Side-chain replacements in an antibody Fv against YcgZ

The target was the two-component-system connector protein YcgZ from Erwiniaceae.

Target sequence, whose residues carry no prefix: MRNNTAGNPEAVNSSVTRLIMTSTPTQQETLGEIVVEILSAGKTLNRKSLCMSLLARADRASSAEVEQHYQKLIGLLLR

Starting Fv, with heavy (H:) and light (L:) chains each numbered sequentially: VH: EVQLVQSGAEVKKPGSSVKVSCKASGYTFTDYYMHWVRQAPGQGLEWIGYIRIRDGRTKYAQKFQGRVTLTSDKSTSTAYMELSSLRSEDTAVYYCARQESLEHGMDVWGQGTTVTVSS VL: DIQMTQSPSSLSASVGDRVTITCRASEHILFLLSWYQQKPGKVPKLLIYNADNLEEGVPSRFSGSGSGTDFTLTISSLQPEDVATYYCQHGALFSITFGQGTRLEIK

Backbone model:
């Protein structure tokens, strides 16, 4: 049974909560987290260090959806 | 001391199936991916697929999609590859190979299992 | 799928020579490229991962370089035990492809 809470007034509040608490983050959120991690660790920020961080996160991904999120971000590094 | 030990050679008829085992020892089995790669006589290496041991997630090369099934048994630290609808072109040595993470290569390989499909 | 094309398909060289084998990807793959050695009658052995990282226990005469689409495996001074077929391999989250191999022999 699909959750139909998205797309109606009650679902708007629930969708915001889901995005904050449970949903796949945006590409901007993930890249921002990775940049902060790399810089905070004193590492060089470049396409390689970004890719390595994305691969490590994909290793730990618990679902195909989360894995695909990281795959798409690696794809952006190819552009 | 890290080892991958594969089951013995198989001779099969076209249309049948084969199931090759790969028993791991000397490391934490569930921390790794297990890949399967084959090599036809006089030919190069061909990737078949992998299984992520901790949760059973699989990926298959498109060429093998629908004919291959990768499984594992955590209690025996053993991975399995089953290939169905065998053809003479499936005659090859089949290897298992572990990978710790997507950031690393396939660092330990099994000894290989020869599968011969007589036409 | 991404195709990996190795050059040359085979070569002969003398002990002490500098040997270079190339691998070209059909699409940009960043640095996500590994090199394997397979000696006659043996299983493949990982030499290099992520284009230029030498695997533990591999002699320092082996090195890798490149990114994007063009990658190189170099043996700085060829030894008799380096007779093998060498394979490049692209691998990422869900797709893995080997090159066709480069057979290396001693003259």
């Amino acid at each position: 049974m699909r959750n139909n809470t998205a797309g109606n007034p009650e679902a708007v509040n629930s969708s915001v909560t889901r995005l904050i608490m449970t949903s796949t983050p945006t590409q901007q959120e993930t890249l921002g987290e990775i940049v902060v991690e790399i810089l905070s660790a004193g590492k060089t920020l470049n396409r390689k260090s970004l890719c390595m961080s994305l691969l490590a996160r994909a290793d730990r991904a618990s679902s195909a959806e989360v894995e695909q999120h990281y795959q798409k971000l690696i794809g952006l590094l190819l552009r | 001391e890290v080892q991958l030990v594969q089951s013995g050679a198989e001779v099969k008829k076209p249309g049948s199936s084969v199931k090759v085992s790969c028993k791991a020892s000397g490391y934490t089995f569930t921390d790794y991916y297990m890949h399967w790669v084959r090599q036809a006589p006089g030919q190069g290496l061909e990737w078949i697929g992998y299984i992520r041991i901790r949760d059973g997630r699989t990926k298959y090369a498109q060429k093998f999609q629908g004919r291959v099934t990768l499984t594992s048994d955590k209690s025996t630290s053993t991975a399995y590859m089953e290939l169905s609808s065998l053809r003479s072109e499936d005659t090859a040595v089949y290897y298992c190979a572990r990978q710790e993470s997507l950031e690393h290569g396939m660092d330990v390989w099994g000894q290989g299992t020869t599968v011969t499909v007589s036409s | 799928d991404i195709q990996m094309t190795q050059s040359p398909s085979s070569l002969s060289a003398s002990v002490g020579d500098r040997v270079t084998i190339t691998c070209r990807a059909s699409e940009h793959i960043l640095f996500l490229l590994s090199w394997y050695q397979q000696k006659p009658g043996k299983v493949p052995k990982l030499l290099i991962y992520n284009a230029d990282n030498l695997e533990e226990g591999v002699p320092s005469r082996f090195s890798g370089s490149g990114s994007g689409t063009d990658f190189t495996l170099t043996i700085s001074s060829l030894q008799p035990e380096d007779v093998a077929t060498y394979y490049c391999q692209h691998g990422a989250l869900f797709s893995i492809t080997f090159g066709q191999g480069t057979r290396l022999e001693i003259k």

All structures and binding effects described here were predicted by computation, not measured in a laboratory.

Round 1 combined H:L102F in CDR-H3 with L:L30A in CDR-L1. Following these replacements, the complex showed impaired predicted binding, and the starting design was retained. H:L102 had packed against target L55, A58 and D59, and L:L30 against C51, L77 and L78. The variant could not be placed reliably on the target. Crowding at one leucine site or a cavity at the other could have been responsible.

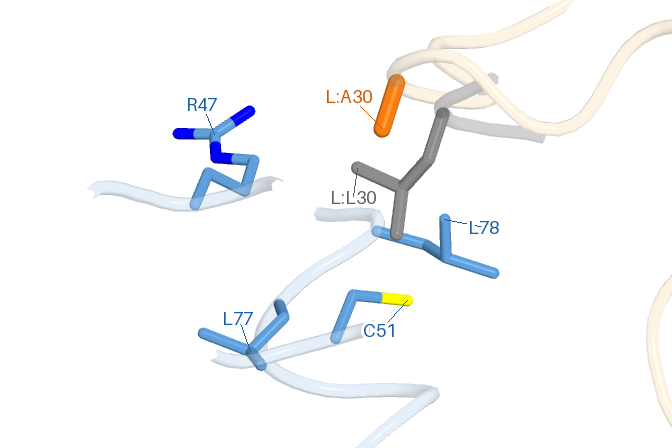
L:L30A near target R47, C51, L77 and L78, with the old side chain gray, the new one orange and target residues blue. In every panel, a dashed line is a polar contact in that particular model; only those that persist from model to model count as bonds in the text.

Round 2 made L:L30F and L:L32E in CDR-L1. This variant was predicted to bind less tightly than the starting design and was dropped. Both leucines had touched target C51, and no dependable binding geometry emerged without them. That largely nonpolar patch may have accommodated either a bulky ring or a carboxylate poorly.

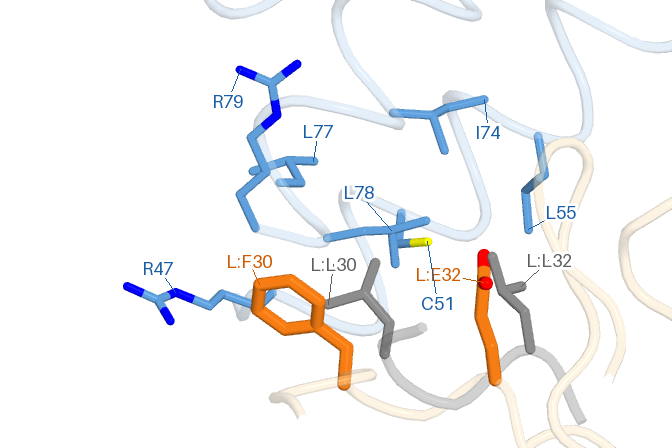
L:L30F and L:L32E near target R47, C51, L55, L77 and L78.

In round 3, L:L31 retained an aromatic ring through L:F31Y, while CDR-L3 received L:L93I. Relative to the starting design, the pair weakened the modelled association. L:F31 had lain against target K48, C51 and M52; tyrosine packed against K48 and C51 and hydrogen-bonded to the K48 and M52 backbones. L:I93 kept the leucine's contacts with Q71 and I74 but lost A58. New hydrogen bonds did not ensure a gain, perhaps because polar groups must shed water to form them.

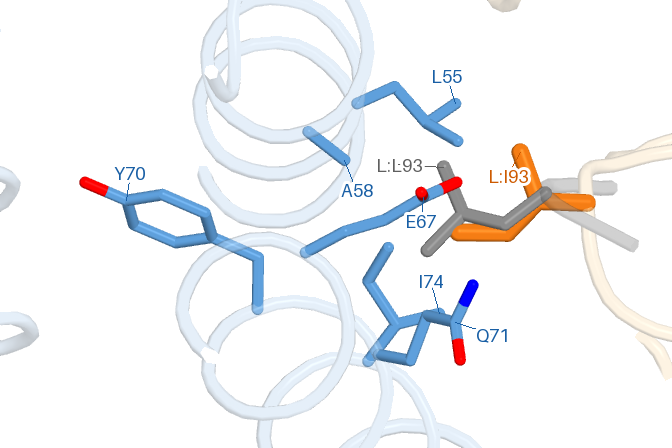
L:L93I near target A58, Q71 and I74.

Round 4 tested L:L93K alone. Following this replacement, predicted binding was essentially unchanged, and the starting design stayed. Lysine gave up the packing against target A58, Q71 and I74 and only grazed L78, while L:L30 gained contact with R47. The leucine at L:93 therefore appeared less important than its contacts suggested.

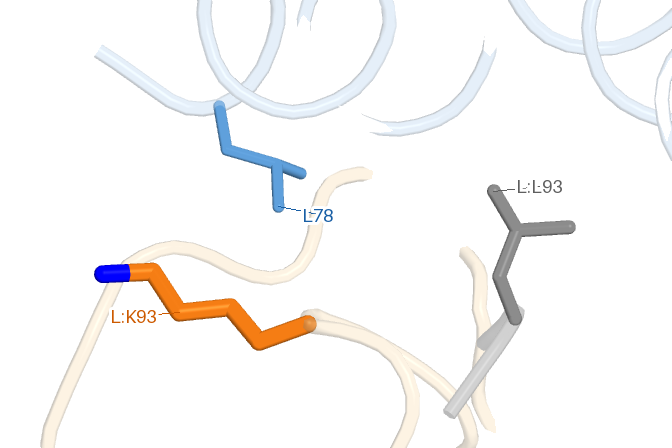
L:L93K near target L78, with the old binder superimposed on the new pose.

Round 5 paired H:R54K in CDR-H2 with H:S101K in CDR-H3. The variant was expected to bind more tightly and became the best design so far. H:R54 had hydrogen-bonded to the backbone of target D59, a residue that H:S101 brushed, yet neither lysine made a lasting contact. Elsewhere, H:R57 gained hydrogen bonds to the A61 and S63 backbones, and H:E103 no longer lay near the like charge of D59. These shifts may have outweighed the loss of the H:L102 backbone bond to D59 and the L:D52 salt bridge to K48.

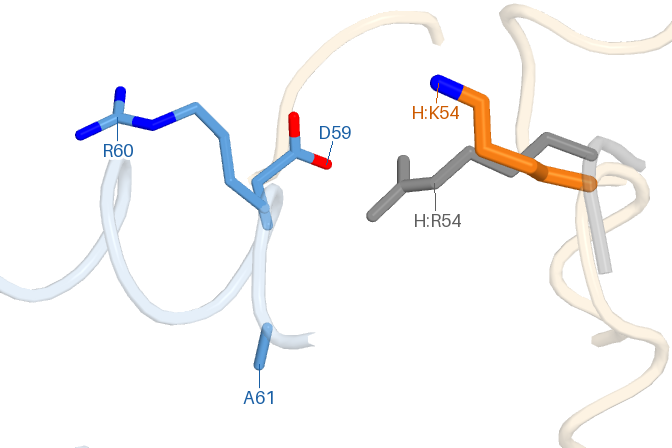
H:R54K near target D59, R60 and A61.

Round 6 introduced H:R57Y in CDR-H2 together with H:K101N. Relative to the best design so far, they weakened the predicted association. Tyrosine rested against target A64 and E67 but lacked the arginine's backbone hydrogen bonds and its salt bridge to E67. H:N101 scarcely reached D59, and H:E103 again approached that acidic residue. Lost polar contacts or renewed repulsion could have explained the decline.

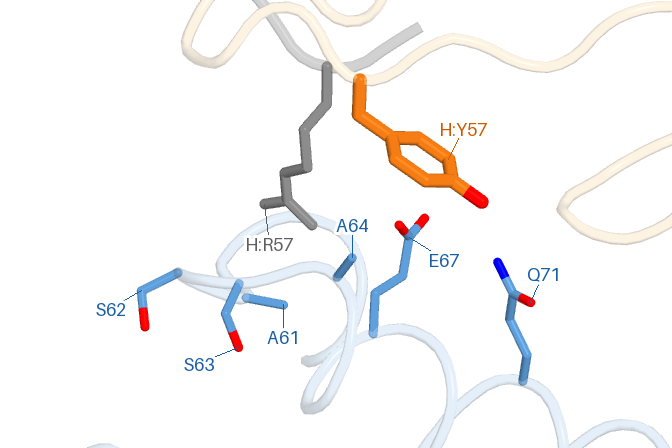
H:R57Y near target A61, S63, A64 and E67.

Following L:L30Q in round 7, the complex showed greatly impaired predicted binding. The leucine had nestled among target R47, C51, L77 and L78, whereas the glutamine variant had no reliable placement. Because glutamine is similar in size but polar, this single replacement suggested that the site depended on hydrophobic packing.

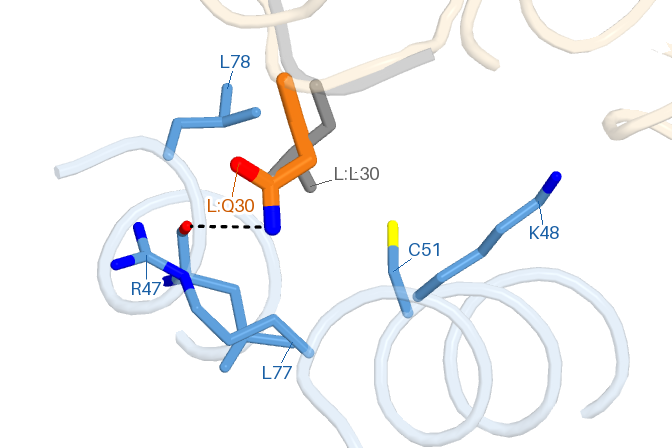
L:L30Q near target R47, C51, L77 and L78.

Round 8 combined H:Y33E in CDR-H1 with L:L93A. This variant was computed to bind far less tightly than the best design so far. H:Y33 had hydrogen-bonded to target D59, and L:L93 had contacted A58, E67 and Q71. The new geometry was uncertain. Since L:93 had tolerated lysine, a carboxylate facing D59 was the likelier problem, although it was not tested separately.

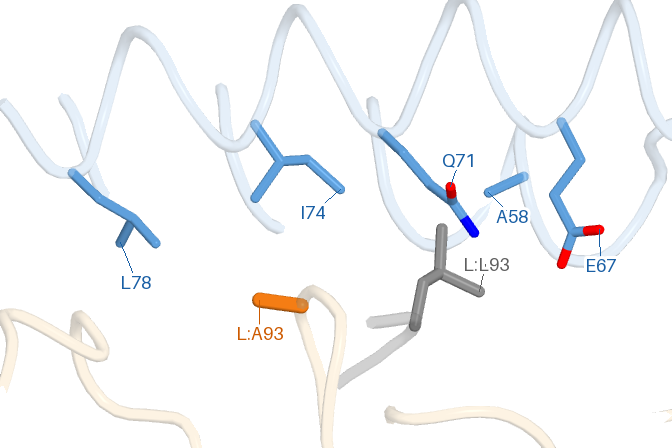
L:L93A near target A58, E67 and Q71, with the variant superimposed on the earlier design's pose.

Round 9 made H:R52K in CDR-H2. Relative to the best design so far, it strengthened the predicted association and was carried forward. Lysine hydrogen-bonded to the backbones of target D59 and A61, just as arginine had. Meanwhile, H:R57 lost its bond to S63, and H:E103 came close to D59. These contacts did not explain the improvement.

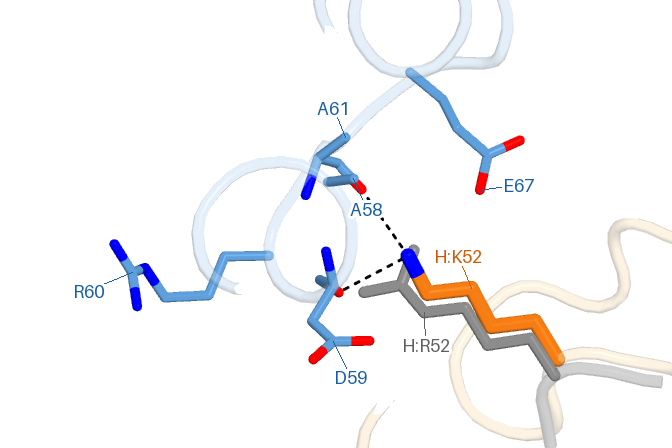
H:R52K near target A58, D59, A61 and E67.

Following H:K101D and the CDR-L1 replacement L:I29W in round 10, the complex showed poorer modelled binding. L:I29 had only skimmed target L78; tryptophan packed against R47, K48 and L78 and made a main-chain hydrogen bond with L78. However, neighboring L:L30 lost C51. H:D101, like the lysine before it, lightly touched D59, but now with a matching charge. Disturbed packing or repulsion may have outweighed the added contacts.

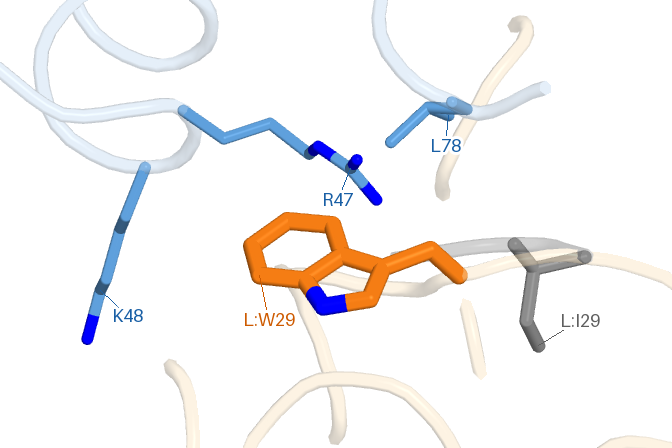
L:I29W near target R47, K48 and L78.

Round 11 paired H:L102V with L:L93I. The variant was predicted to bind less tightly than the best design so far. In that design, H:L102 packed against target L55, A58 and D59 and again bonded to D59 through its backbone; valine kept only L55. L:I93 retained A58 but lost E67 and Q71. Both new side chains branch close to the backbone, which may have limited their reach along the target helices.

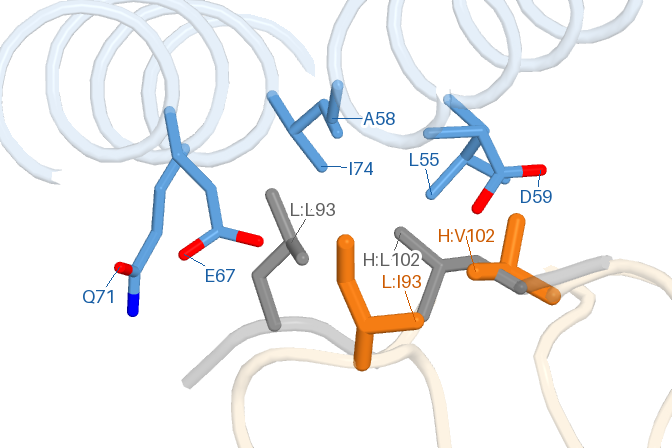
L:L93I and H:L102V near target L55, A58, D59, E67 and Q71.

Round 12 tested L:F31D. Relative to the best design so far, it weakened the computed association. Aspartate formed a salt bridge with target K48 but surrendered the ring's packing against K48, C51 and M52. A charge pair was apparently a poor substitute for broad nonpolar contact on this helix.

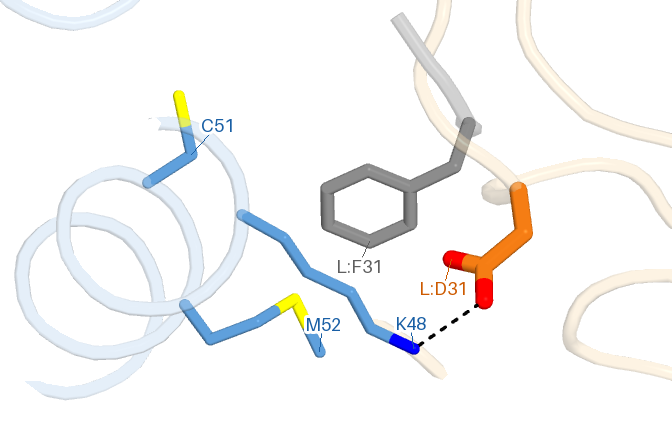
L:F31D near target K48, C51 and M52.

Following H:L102G in round 13, the complex showed impaired predicted binding. Glycine made only glancing contact with target L55 and lost A58 and D59, while L:L93 lost its packing against E67 and Q71. This isolated replacement suggested that H:102 needed a substantial side chain, to cover the helix or perhaps to restrain the loop.

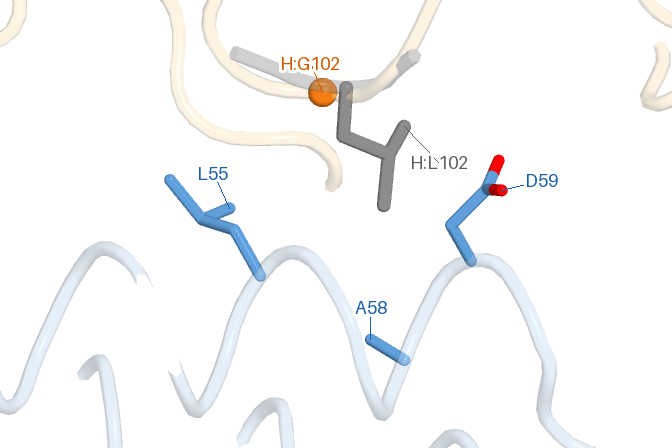
H:L102G near target L55, A58 and D59.

Round 14 combined H:R57L with H:E103L in CDR-H3. The variant was expected to bind more tightly than the best design so far, and both replacements were kept. H:L57 gave up the salt bridge to target E67 and the bond to A61, lying instead along S62, S63 and A64. H:L103 retained M52, added L55 and removed the negative charge near D59. Elsewhere in CDR-H2, H:Y50 gained a hydrogen bond to E67, H:K59 bonded to Q71, and H:D55 met S62. Better packing and relief of repulsion plausibly helped, but neither leucine could be credited alone.

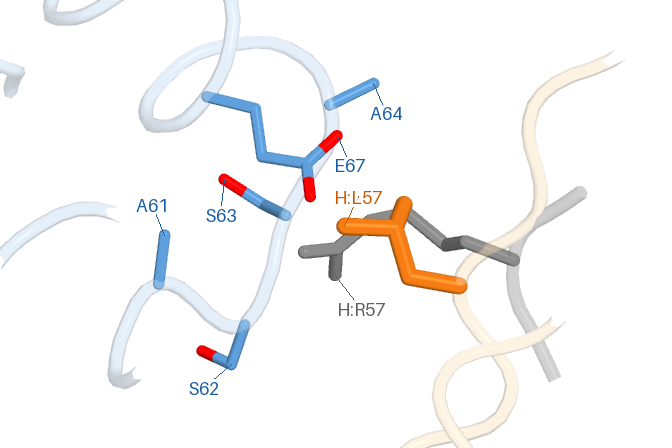
H:R57L near target S62, S63, A64 and E67.

Round 15 introduced L:L32H. Relative to the best design so far, it sharply weakened the predicted association. Histidine preserved the leucine's contact with target C51 and added L55, but H:Y50 lost its bond to E67, H:D55 lost S62, and H:L57 lost S63. The rigid, more polar ring may have shifted the whole Fv, so that a light-chain replacement cost heavy-chain contacts.

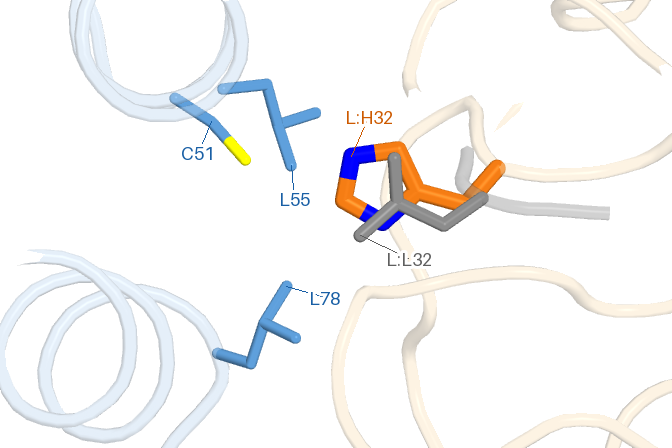
L:L32H near target C51, L55 and L78.

Following H:K54R and H:L102R in round 16, predicted binding was about the same, and neither was adopted. H:54 made no persistent contact as either residue. H:R102 preserved the leucine's packing against target L55 and D59 and its backbone hydrogen bond, while adding salt bridges to D59 and E67. Arginine's long aliphatic stem probably stood in for leucine, and the cost of burying its charge may have offset the bridges.

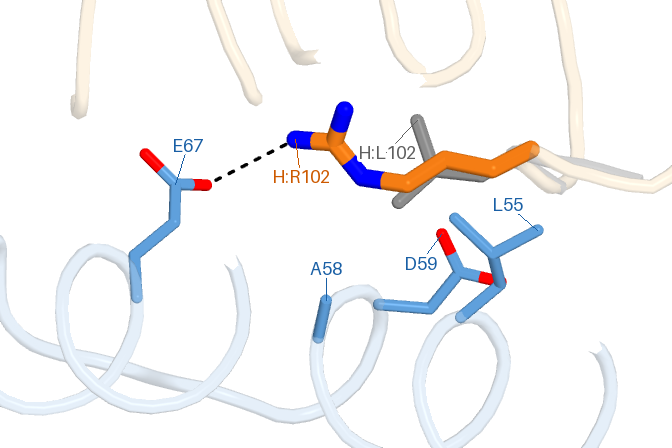
H:L102R near target L55, D59 and E67.

Round 17 made H:Y50N and H:K52D in CDR-H2. This variant was predicted to bind far less tightly than the best design so far. H:Y50 had hydrogen-bonded to target E67, and H:K52 by then formed a salt bridge with E67 and bonds to the A58, D59 and A61 backbones. No trustworthy arrangement was found for the variant. Aspartate cannot donate those hydrogen bonds and would probably repel E67, while asparagine may have been too short to replace tyrosine.

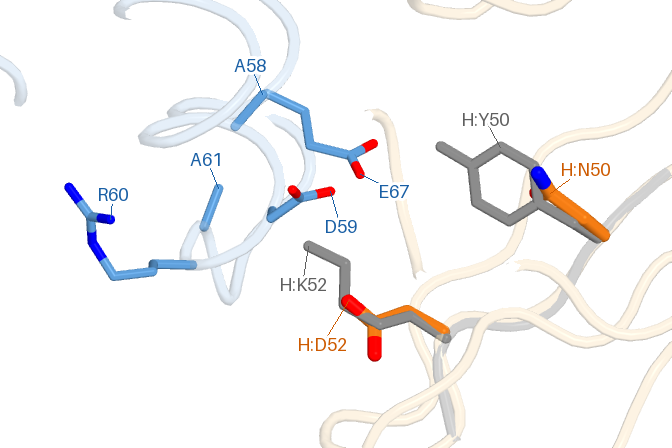
H:K52D and H:Y50N near target A58, D59, A61 and E67, with the variant superimposed on the earlier design's pose.

Round 18 paired H:Y50T with L:F31L. Relative to the best design so far, they greatly weakened the modelled association. Threonine lost the bond to target E67, and L:L31 kept K48 but not C51 or M52. H:K59 also lost its bond to Q71, and L:F94 exchanged I74 for E67. Both smaller side chains seemed to lack the reach of the rings, although their effects could not be separated.

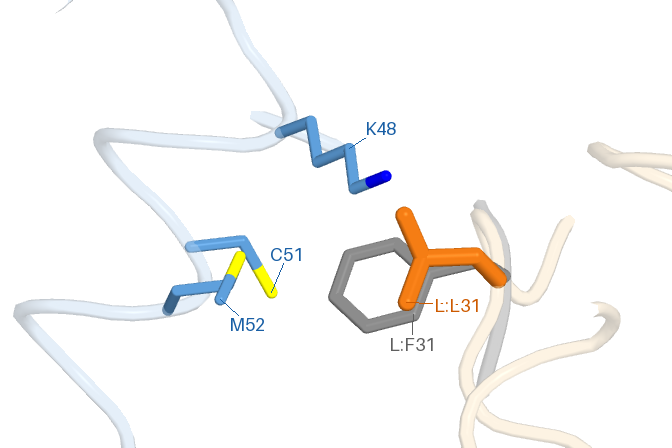
L:F31L near target K48, C51 and M52.

The best design overall came from round 14 and carried H:R52K, H:R54K, H:R57L, H:S101K and H:E103L, with the light chain unchanged. It was predicted to bind far better than the starting design, and its interface was modelled with confidence.

Final sequences: VH: EVQLVQSGAEVKKPGSSVKVSCKASGYTFTDYYMHWVRQAPGQGLEWIGYIKIKDGLTKYAQKFQGRVTLTSDKSTSTAYMELSSLRSEDTAVYYCARQEKLLHGMDVWGQGTTVTVSS VL: DIQMTQSPSSLSASVGDRVTITCRASEHILFLLSWYQQKPGKVPKLLIYNADNLEEGVPSRFSGSGSGTDFTLTISSLQPEDVATYYCQHGALFSITFGQGTRLEIK

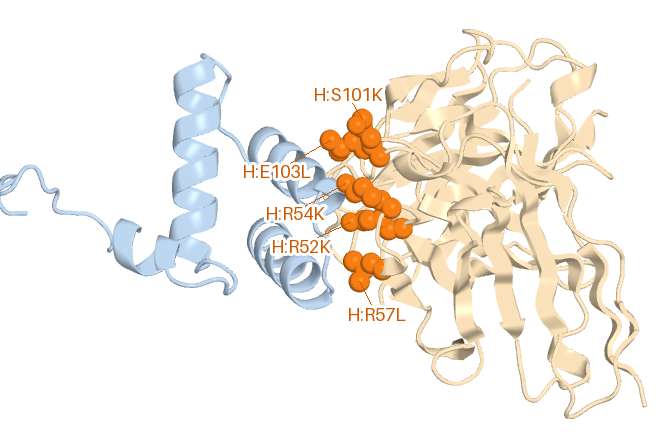
The whole final complex, with the target pale blue, the binder pale orange and side chains that differ from the start as orange spheres.

The predictions favored nonpolar side chains over the helical surface around target C51, M52, L55 and L78: leucine at L:30 and L:32, phenylalanine at L:31, and leucine at H:102 and H:103. Arginine appeared tolerable at H:102, where it preserved the packing. L:L93 and L:F94 covered the region around Q71, although L:93 also accepted lysine.

Around target D59 and E67, the predictions favored hydrogen-bond donors and positive charge, namely tyrosine at H:33 and H:50 and lysine at H:52, with H:K59 reaching Q71. Leucine at H:57 suited the S62 to A64 stretch when paired with H:L103, and lysines at H:54 and H:101 were favored together despite making little contact. The predictions argued against polar replacements at L:30, L:31 and L:32 and against removing the H:102 side chain. Paired replacements also cautioned, less directly, against acidic residues facing D59 or E67 and against shortening H:Y50. Extra contacts were no assurance of better predicted binding when they came at the expense of existing packing.